The starting design is a 121-residue nanobody set against a YlxR domain-containing protein from Brevibacterium, with all three CDR loops and part of its framework in contact. Every structure and effect described here is computed, and none comes from measurement.

Target sequence: MVSSNSAPERMCIGCRARAPQNDLLRLVLQTEPLRIAVDEDRALPGRGAWIHPQADCLEKAVKKSAFAAAFKQRIPRSAYEDHGKWLQKMDNK

Starting nanobody: QVQLQESGGGVVGPGGSLRLACAFSGRYFSKMNMAWFRQTPGEERDFVAAISWDGSKTSYGDFVEGRFTITRDNAKNTVNLQMNFLKPEDTADYYCAAFLSSPEGKLIVYWGQGTQVTVSS

The two are predicted to dock like this:
């Protein structure tokens, strides 16, 4: 009987906790244009960064420049953003 | 595998109401912000409404003009869109989405399959 459930562990780039990779999103850096993309199927080529699918983990990663460290290059603001008209702050004053 | 499934679409007359629901299958619903978008053939998806993971903040597209209300129920892993005073211009496919926020931007993580709303006389 196989008793191991150990998927590879990865570190969340936001909170820095280690977790099985099945608990995390894989993010890749695409070029032309430079964009951070969610790799749901784990099929996209390139260096991956891993993050909890939680609102605060993305915030922490951005504040700490964790994507620049993970992808080993400067990451412009435009690479983080979906710049559609809806990027305005949440309306709950 | 995470899935978003919309329901509640249909055909309604002008001035009518519909209530859309979005069911999330996964463990992180209460940690993700949720949104509704809509799309007509040949057009880009338009933002309709968003609600923060804890429900404390909401945002609406300008065309909503107070007619729609987004809510969430973290115990049931659902998001709803109450749509009142529907107009023919509201005819579209409506999509649920889950996203993460930061001061720098937003990252859509999951998209739903869509539910059709048709407003016709």
């Amino acid at each position: 009987m196989v008793s191991s459930n150990s998927a590879p562990e990865r570190m969340c780039i936001g909170c820095r906790a280690r977790a099985p990779q099945n608990d995390l999103l894989r993010l890749v850096l695409q070029t032309e244009p430079l964009r951070i993309a969610v790799d749901e199927d784990r099929a996209l080529p390139g260096r991956g960064a891993w993050i909890h699918p939680q609102a605060d983990c993305l915030e922490k990663a951005v504040k700490k420049s964790a994507f620049a460290a993970a992808f080993k290059q400067r990451i412009p603001r435009s690479a983080y953003e979906d710049h559609g008209k809806w990027l305005q702050k949440m309306d709950n004053k | 595998q995470v899935q978003l499934q919309e329901s509640g679409g249909g055909v309604v007359g002008p001035g009518g109401s519909l209530r859309l629901a979005c069911a999330f299958s996964g463990r992180y619903f209460s940690k993700m912000n949720m949104a509704w978008f809509r799309q007509t053939p040949g057009e880009e998806r338009d933002f309709v409404a968003a609600i923060s993971w804890d429900g404390s903040k909401t945002s609406y597209g300008d065309f909503v003009e107070g007619r729609f209300t987004i809510t969430r129920d973290n115990a049931k892993n659902t998001v709803n869109l109450q749509m009142n005073f529907l107009k023919p211009e509201d005819t579209a496919d409506y999509y649920c989405a889950a996203f993460l926020s930061s001061p720098e931007g937003k990252l859509i993580v999951y998209w739903g399959q869509g539910t059709q709303v048709t407003v016709s006389s």

Numbering is sequential along each chain. The binder's CDR3 spreads from target L25 and V38 across to the helical residues L58, E59 and Y80. CDR1 meets target D23, P53 and Q54, while binder F37, F47 and F99 gather around target W86. Each mutant is built on and compared with the incumbent, the best design so far.

Binder K57, in CDR2, only grazes target M90, D91 and N92. What does the swap K57S do?

Prediction: Predicted binding is essentially unchanged, and the starting design stays. Serine finds no lasting partner, but the lysine probably had little to lose.

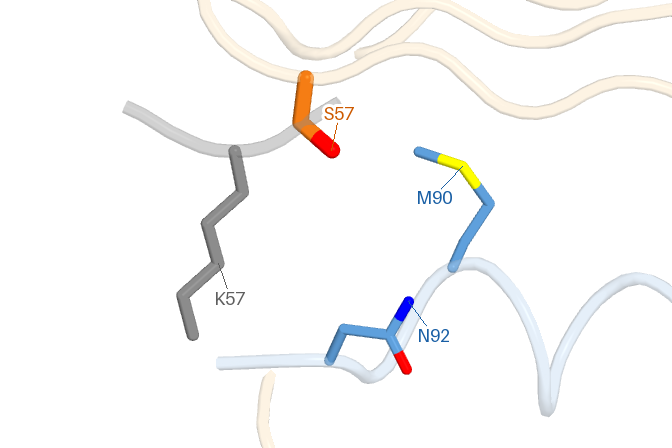
K57S near target M90 and N92, with the old side chain gray, the new one orange and target residues blue. Each close-up shows one of several predicted models, with close polar atoms joined by dashes; a bond that most other predictions lack is treated as absent in the text.

In CDR3, G105 brushes target L58 and E81. What comes of adding a methyl group with G105A?

Prediction: Predicted binding is improved, and this mutant becomes the incumbent. Alanine rests against target L58 and Y80, and binder K106 gains a backbone hydrogen bond with that same Y80. The methyl likely fills a small hydrophobic gap and may also steady the loop.

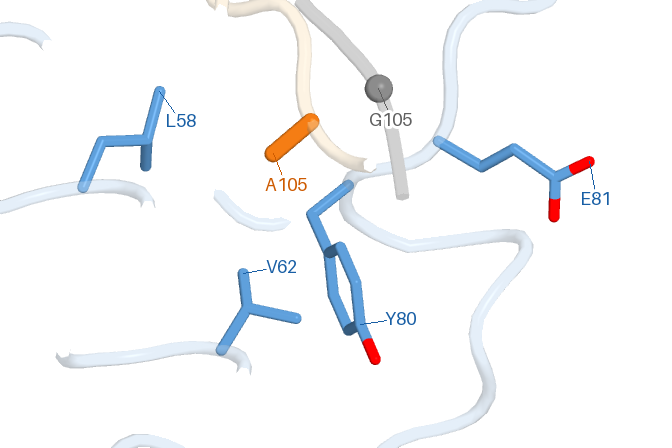
G105A with target L58, V62, Y80 and E81.

Y110, at the end of CDR3, lies against target L25 and E40. What happens when Y110F removes its hydroxyl?

Prediction: Predicted affinity is about the same, so the swap is not kept. Phenylalanine touches the same residues, which suggests that the ring supplies the packing.

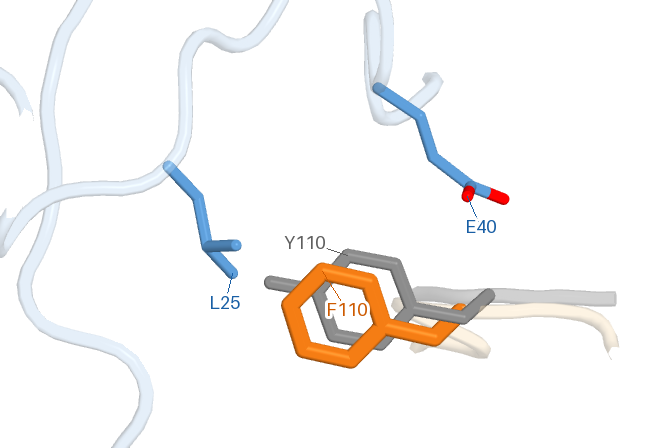
Y110F with target L25 and E40.

L100, in CDR3, leans on target P53 and Q54. How does L100G fare?

Prediction: The predicted loss is large, and the mutant has no reliable placement on the target. Glycine removes hydrophobic surface and loosens the backbone, either of which could be responsible.

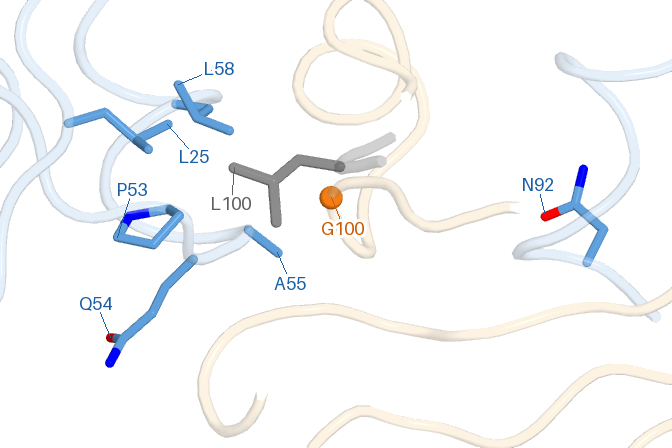
L100G with target residues including P53, Q54 and L58.

L107, also in CDR3, contacts target V38. What does the aromatic ring of L107F bring?

Prediction: Predicted binding is weaker. The ring reaches target L27, I36, V38, L58 and Y80, but binder K106 loses its backbone bond to target Y80 and its contact with D82. Fitting the ring may displace the neighboring backbone, at a cost that the extra packing does not repay.

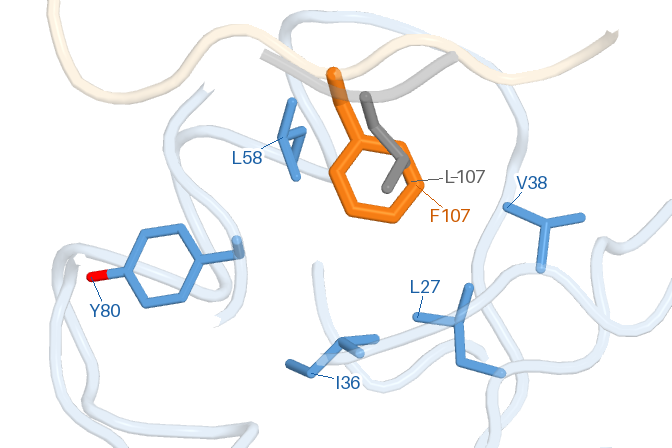
L107F with target L27, I36, V38, L58 and Y80.

Back at binder L100, beside target P53 and Q54, what if L100K supplies a long, charged side chain?

Prediction: Predicted affinity is far lower, and no convincing complex emerges. Length apparently cannot stand in for leucine, perhaps because burying a charge here is costly.

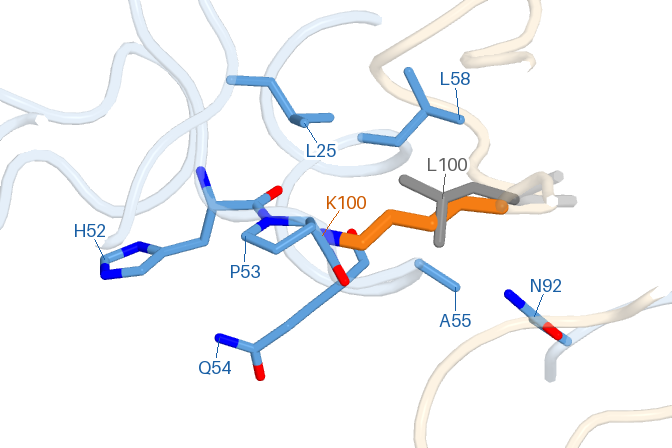
L100K laid onto the earlier design's pose, near target L25, P53, Q54 and L58.

In CDR3, S102 touches target E59, and L107 touches target V38. What follows from S102D and L107F together?

Prediction: The pair is predicted to destabilize the complex severely, leaving its arrangement uncertain. The loss exceeds that of L107F alone, plausibly because the aspartate repels target E59, although S102D is not tested by itself.

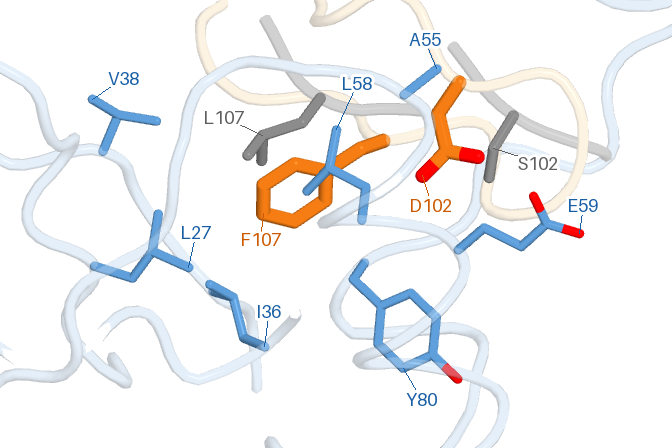
S102D and L107F with target residues including V38, L58, E59 and Y80.

N33, in CDR1, hydrogen-bonds to target N92, while P103, in CDR3, skims target E59. What do N33L and P103L do together?

Prediction: Predicted binding is stronger, and both swaps join G105A in the incumbent. Binder L33 packs against target M90, and binder L103 touches target D91 and makes a backbone hydrogen bond to E59. Binder R27 also trades its salt bridge with target D23 for one with E40. Added hydrophobic contact and a resettled interface may both help, and neither swap can take the credit alone.

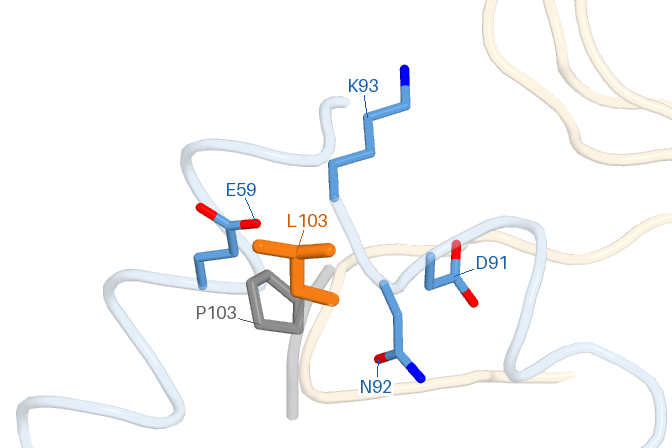
P103L with target E59, D91, N92 and K93.

Binder A105 sits against target L58 and Y80. In this new setting, what does the reversal A105G do?

Prediction: Predicted binding is sharply reduced, and the nanobody has no well-defined position. This supports the idea that the methyl, through packing or backbone restraint, holds CDR3 in place.

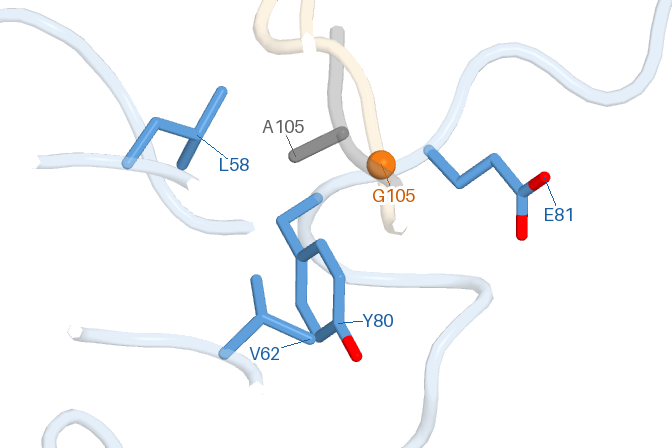
A105G with target L58, V62, Y80 and E81.

S59, in CDR2, contacts target M90, and binder L100 now meets target P53, Q54 and L58. What is the effect of S59P with L100Y?

Prediction: This is a large predicted loss. Proline touches target K93, tyrosine lies on target L25 and V38, and CDR1 loses polar links to target N22, D23 and E40. The swaps are not separated, but the glycine and lysine results also suggest that position 100 favors leucine's shape and nonpolar character.

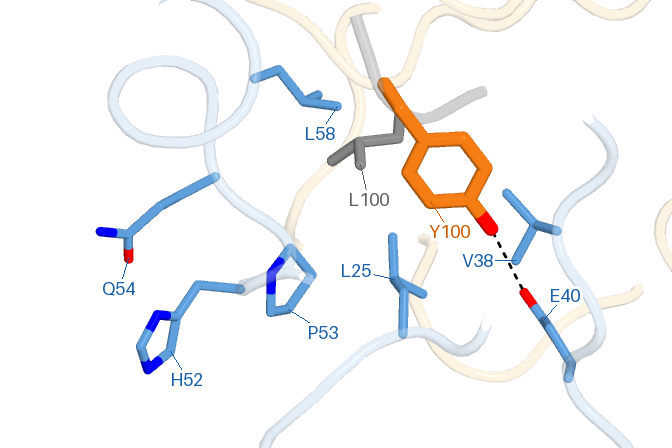
L100Y with target residues including L25, V38, P53 and L58.

Binder L107 now nestles among target L27, I36, V38, L58 and Y80. How does L107F fare on this incumbent?

Prediction: Predicted binding is much weaker. The ring ends up by target D82 and L87, and binder E104 loses its salt bridge to target R77. The pocket seems unable to take phenylalanine without disturbing the loop.

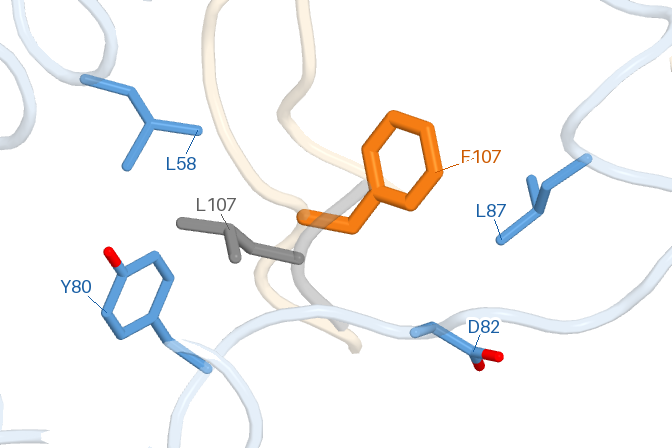
L107F, with the old binder laid onto the new pose, near target L58, Y80, D82 and L87.

Y28, in CDR1, hydrogen-bonds to the backbone of target N22 and D23 and rests on L25 and P53. What does Y28V do?

Prediction: Predicted affinity is much lower. Valine scarcely reaches target P53. It cannot make those hydrogen bonds and is probably too short to replace the ring's packing.

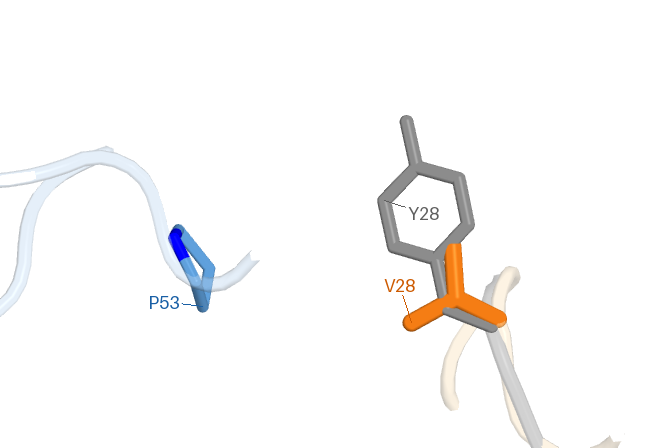
Y28V, with the old binder laid onto the new pose, near target P53.

The same tyrosine offers a hydroxyl to the target backbone and a ring to target L25 and P53. What about Y28F?

Prediction: The predicted gain is large, and Y28F enters the incumbent. Phenylalanine lies against target D23, L25 and P53 without the hydrogen bonds. Taken with valine, this points to the ring as the useful part. The hydroxyl's bonds may not have repaid the cost of taking it out of water.

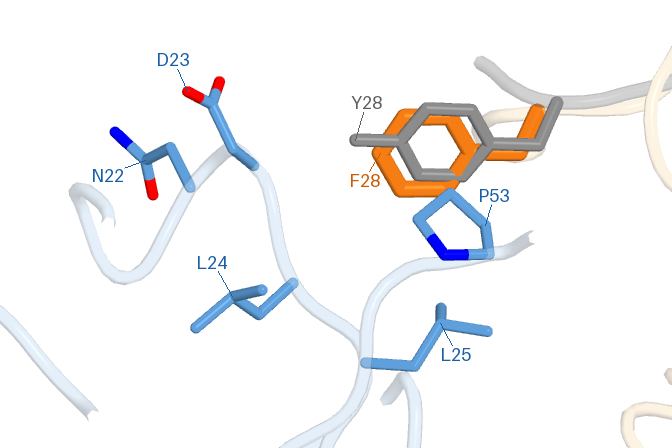
Y28F with target N22, D23, L24, L25 and P53.

Binder S59 now hydrogen-bonds to the backbone of target W86 and touches K89 and M90. Binder Y110 contacts target E40 and hydrogen-bonds to D41. What results from S59G with Y110I?

Prediction: Predicted binding is greatly reduced. Glycine only brushes target K89 and M90, isoleucine has no lasting contact, and binder L103 and E104 lose their backbone bonds to target E59. This mutant alone cannot tell us which swap matters more.

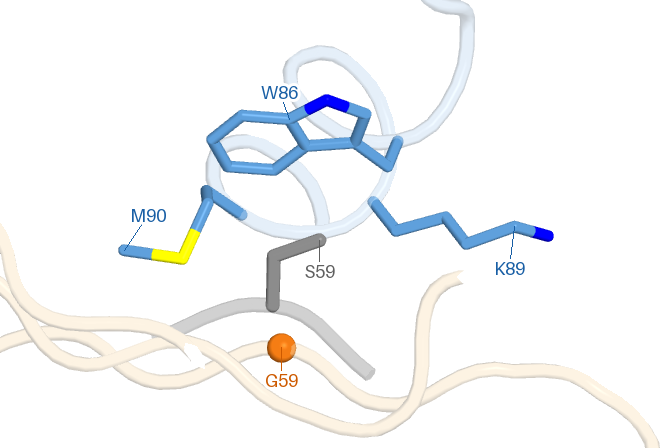
S59G with target W86, K89 and M90.

L33, in CDR1, lies on target L87 and M90. What happens with L33G?

Prediction: The swap is predicted to destabilize the complex. Glycine keeps no steady hold on the target, and farther away binder I108 loses its backbone bond with target V38. Leucine likely helps seat the nanobody by covering this hydrophobic patch.

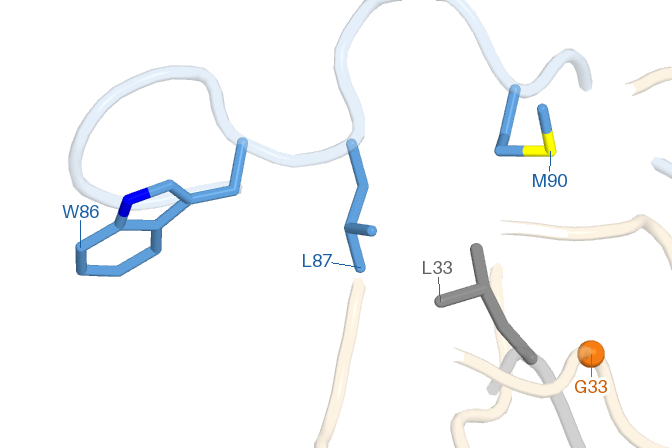
L33G with target W86, L87 and M90.

Return to binder S59 and its contacts with target W86, K89 and M90. What does S59G do by itself?

Prediction: Predicted binding is about unchanged, and the incumbent stays. Glycine again makes only glancing contact, so the serine's hydrogen bond looks dispensable. The earlier double mutant's loss therefore probably comes from Y110I, alone or in combination.

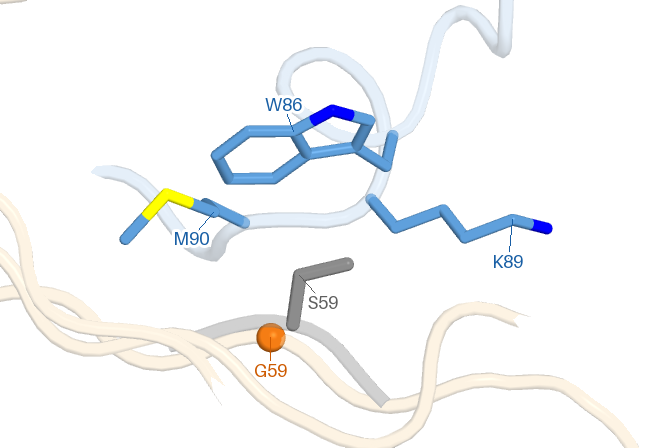
S59G beside target W86, K89 and M90.

R27, in CDR1, forms a salt bridge with target E40 and hydrogen-bonds to the backbone of target N22 and L24, while sitting near the like charge of target R42. How does R27L fare?

Prediction: Predicted binding is far weaker. Leucine merely grazes target E40, and binder Y110 loses its hydrogen bond to target D41. Arginine's polar links apparently outweigh any repulsion nearby.

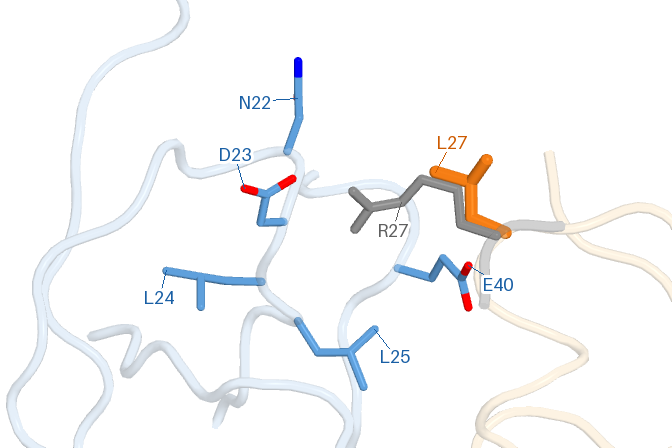
R27L with target N22, D23, L24, L25 and E40.

M32, in CDR1, has no persistent contact with the target in the incumbent. What does M32L change?

Prediction: There is no clear predicted gain or loss, and methionine stays. Leucine also remains off the target, as might be expected of a conservative swap outside the contact surface.

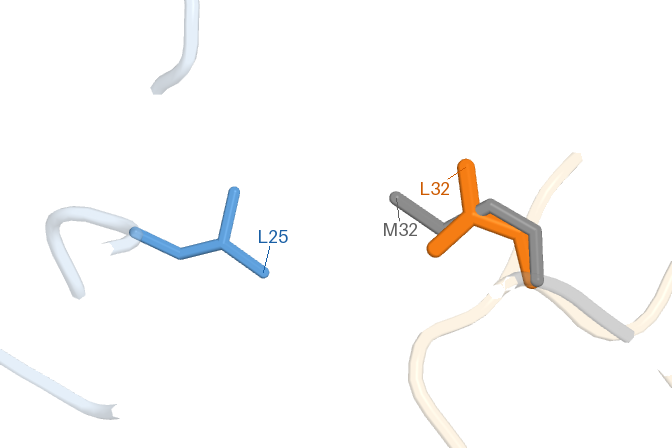
M32L with target L25.

I51, in CDR2, lightly touches target M90. What comes of I51S?

Prediction: Predicted affinity is much the same, and the swap is not kept. Serine touches target M90 just as lightly, and binder K57 loses its contact with target D91. This edge of the interface seems to contribute little.

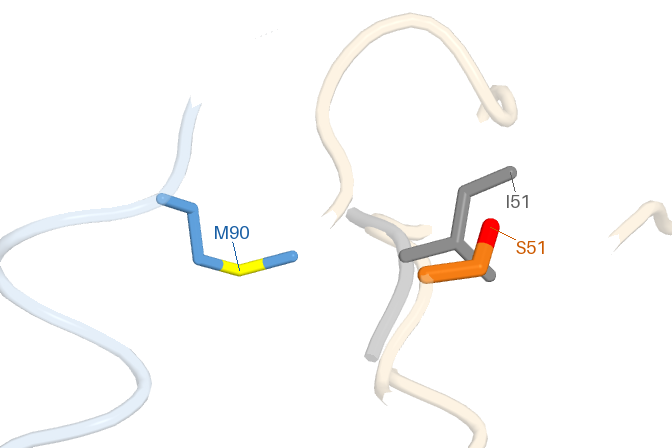
I51S with target M90.

The best design overall carries Y28F, N33L, P103L and G105A. Its predicted binding is far stronger than that of the start, and its interface is modelled with confidence.

Final nanobody: QVQLQESGGGVVGPGGSLRLACAFSGRFFSKMLMAWFRQTPGEERDFVAAISWDGSKTSYGDFVEGRFTITRDNAKNTVNLQMNFLKPEDTADYYCAAFLSSLEAKLIVYWGQGTQVTVSS

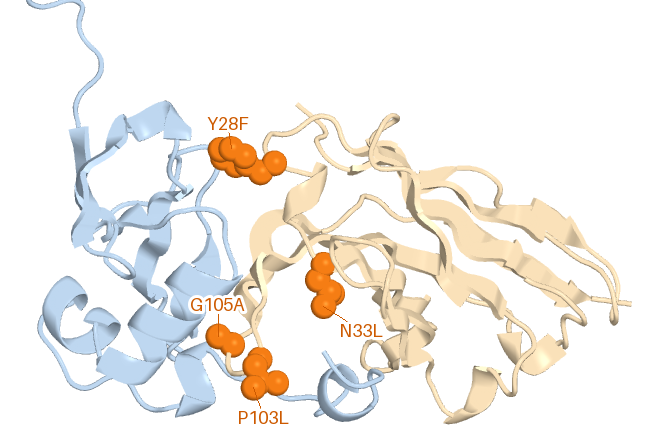
The final complex, with the target pale blue, the binder pale orange and side chains that differ from the start as orange spheres.

What, then, does this target want from a binder? In CDR1, the predictions favor arginine at 27 to reach target E40 and the nearby backbone, phenylalanine at 28 over target L25 and P53, and leucine at 33 on target L87 and M90. In CDR3, they favor closely fitted nonpolar side chains: leucine at 100 by target P53, alanine at 105 against target L58 and Y80, and leucine at 107 in the pocket lined by target L27 and I36. An aromatic ring appears preferable at 110, while leucine at 103 is supported only together with N33L. Binder F37, F47 and F99 still surround target W86, though no swap tests them.

Binder positions 32, 51, 57 and 59 tolerate the single swaps tried, without benefit. The predictions argue against glycine at 33, 100 or 105, lysine at 100, valine at 28, leucine at 27, phenylalanine at 107, and probably an acidic side chain at 102 beside target E59.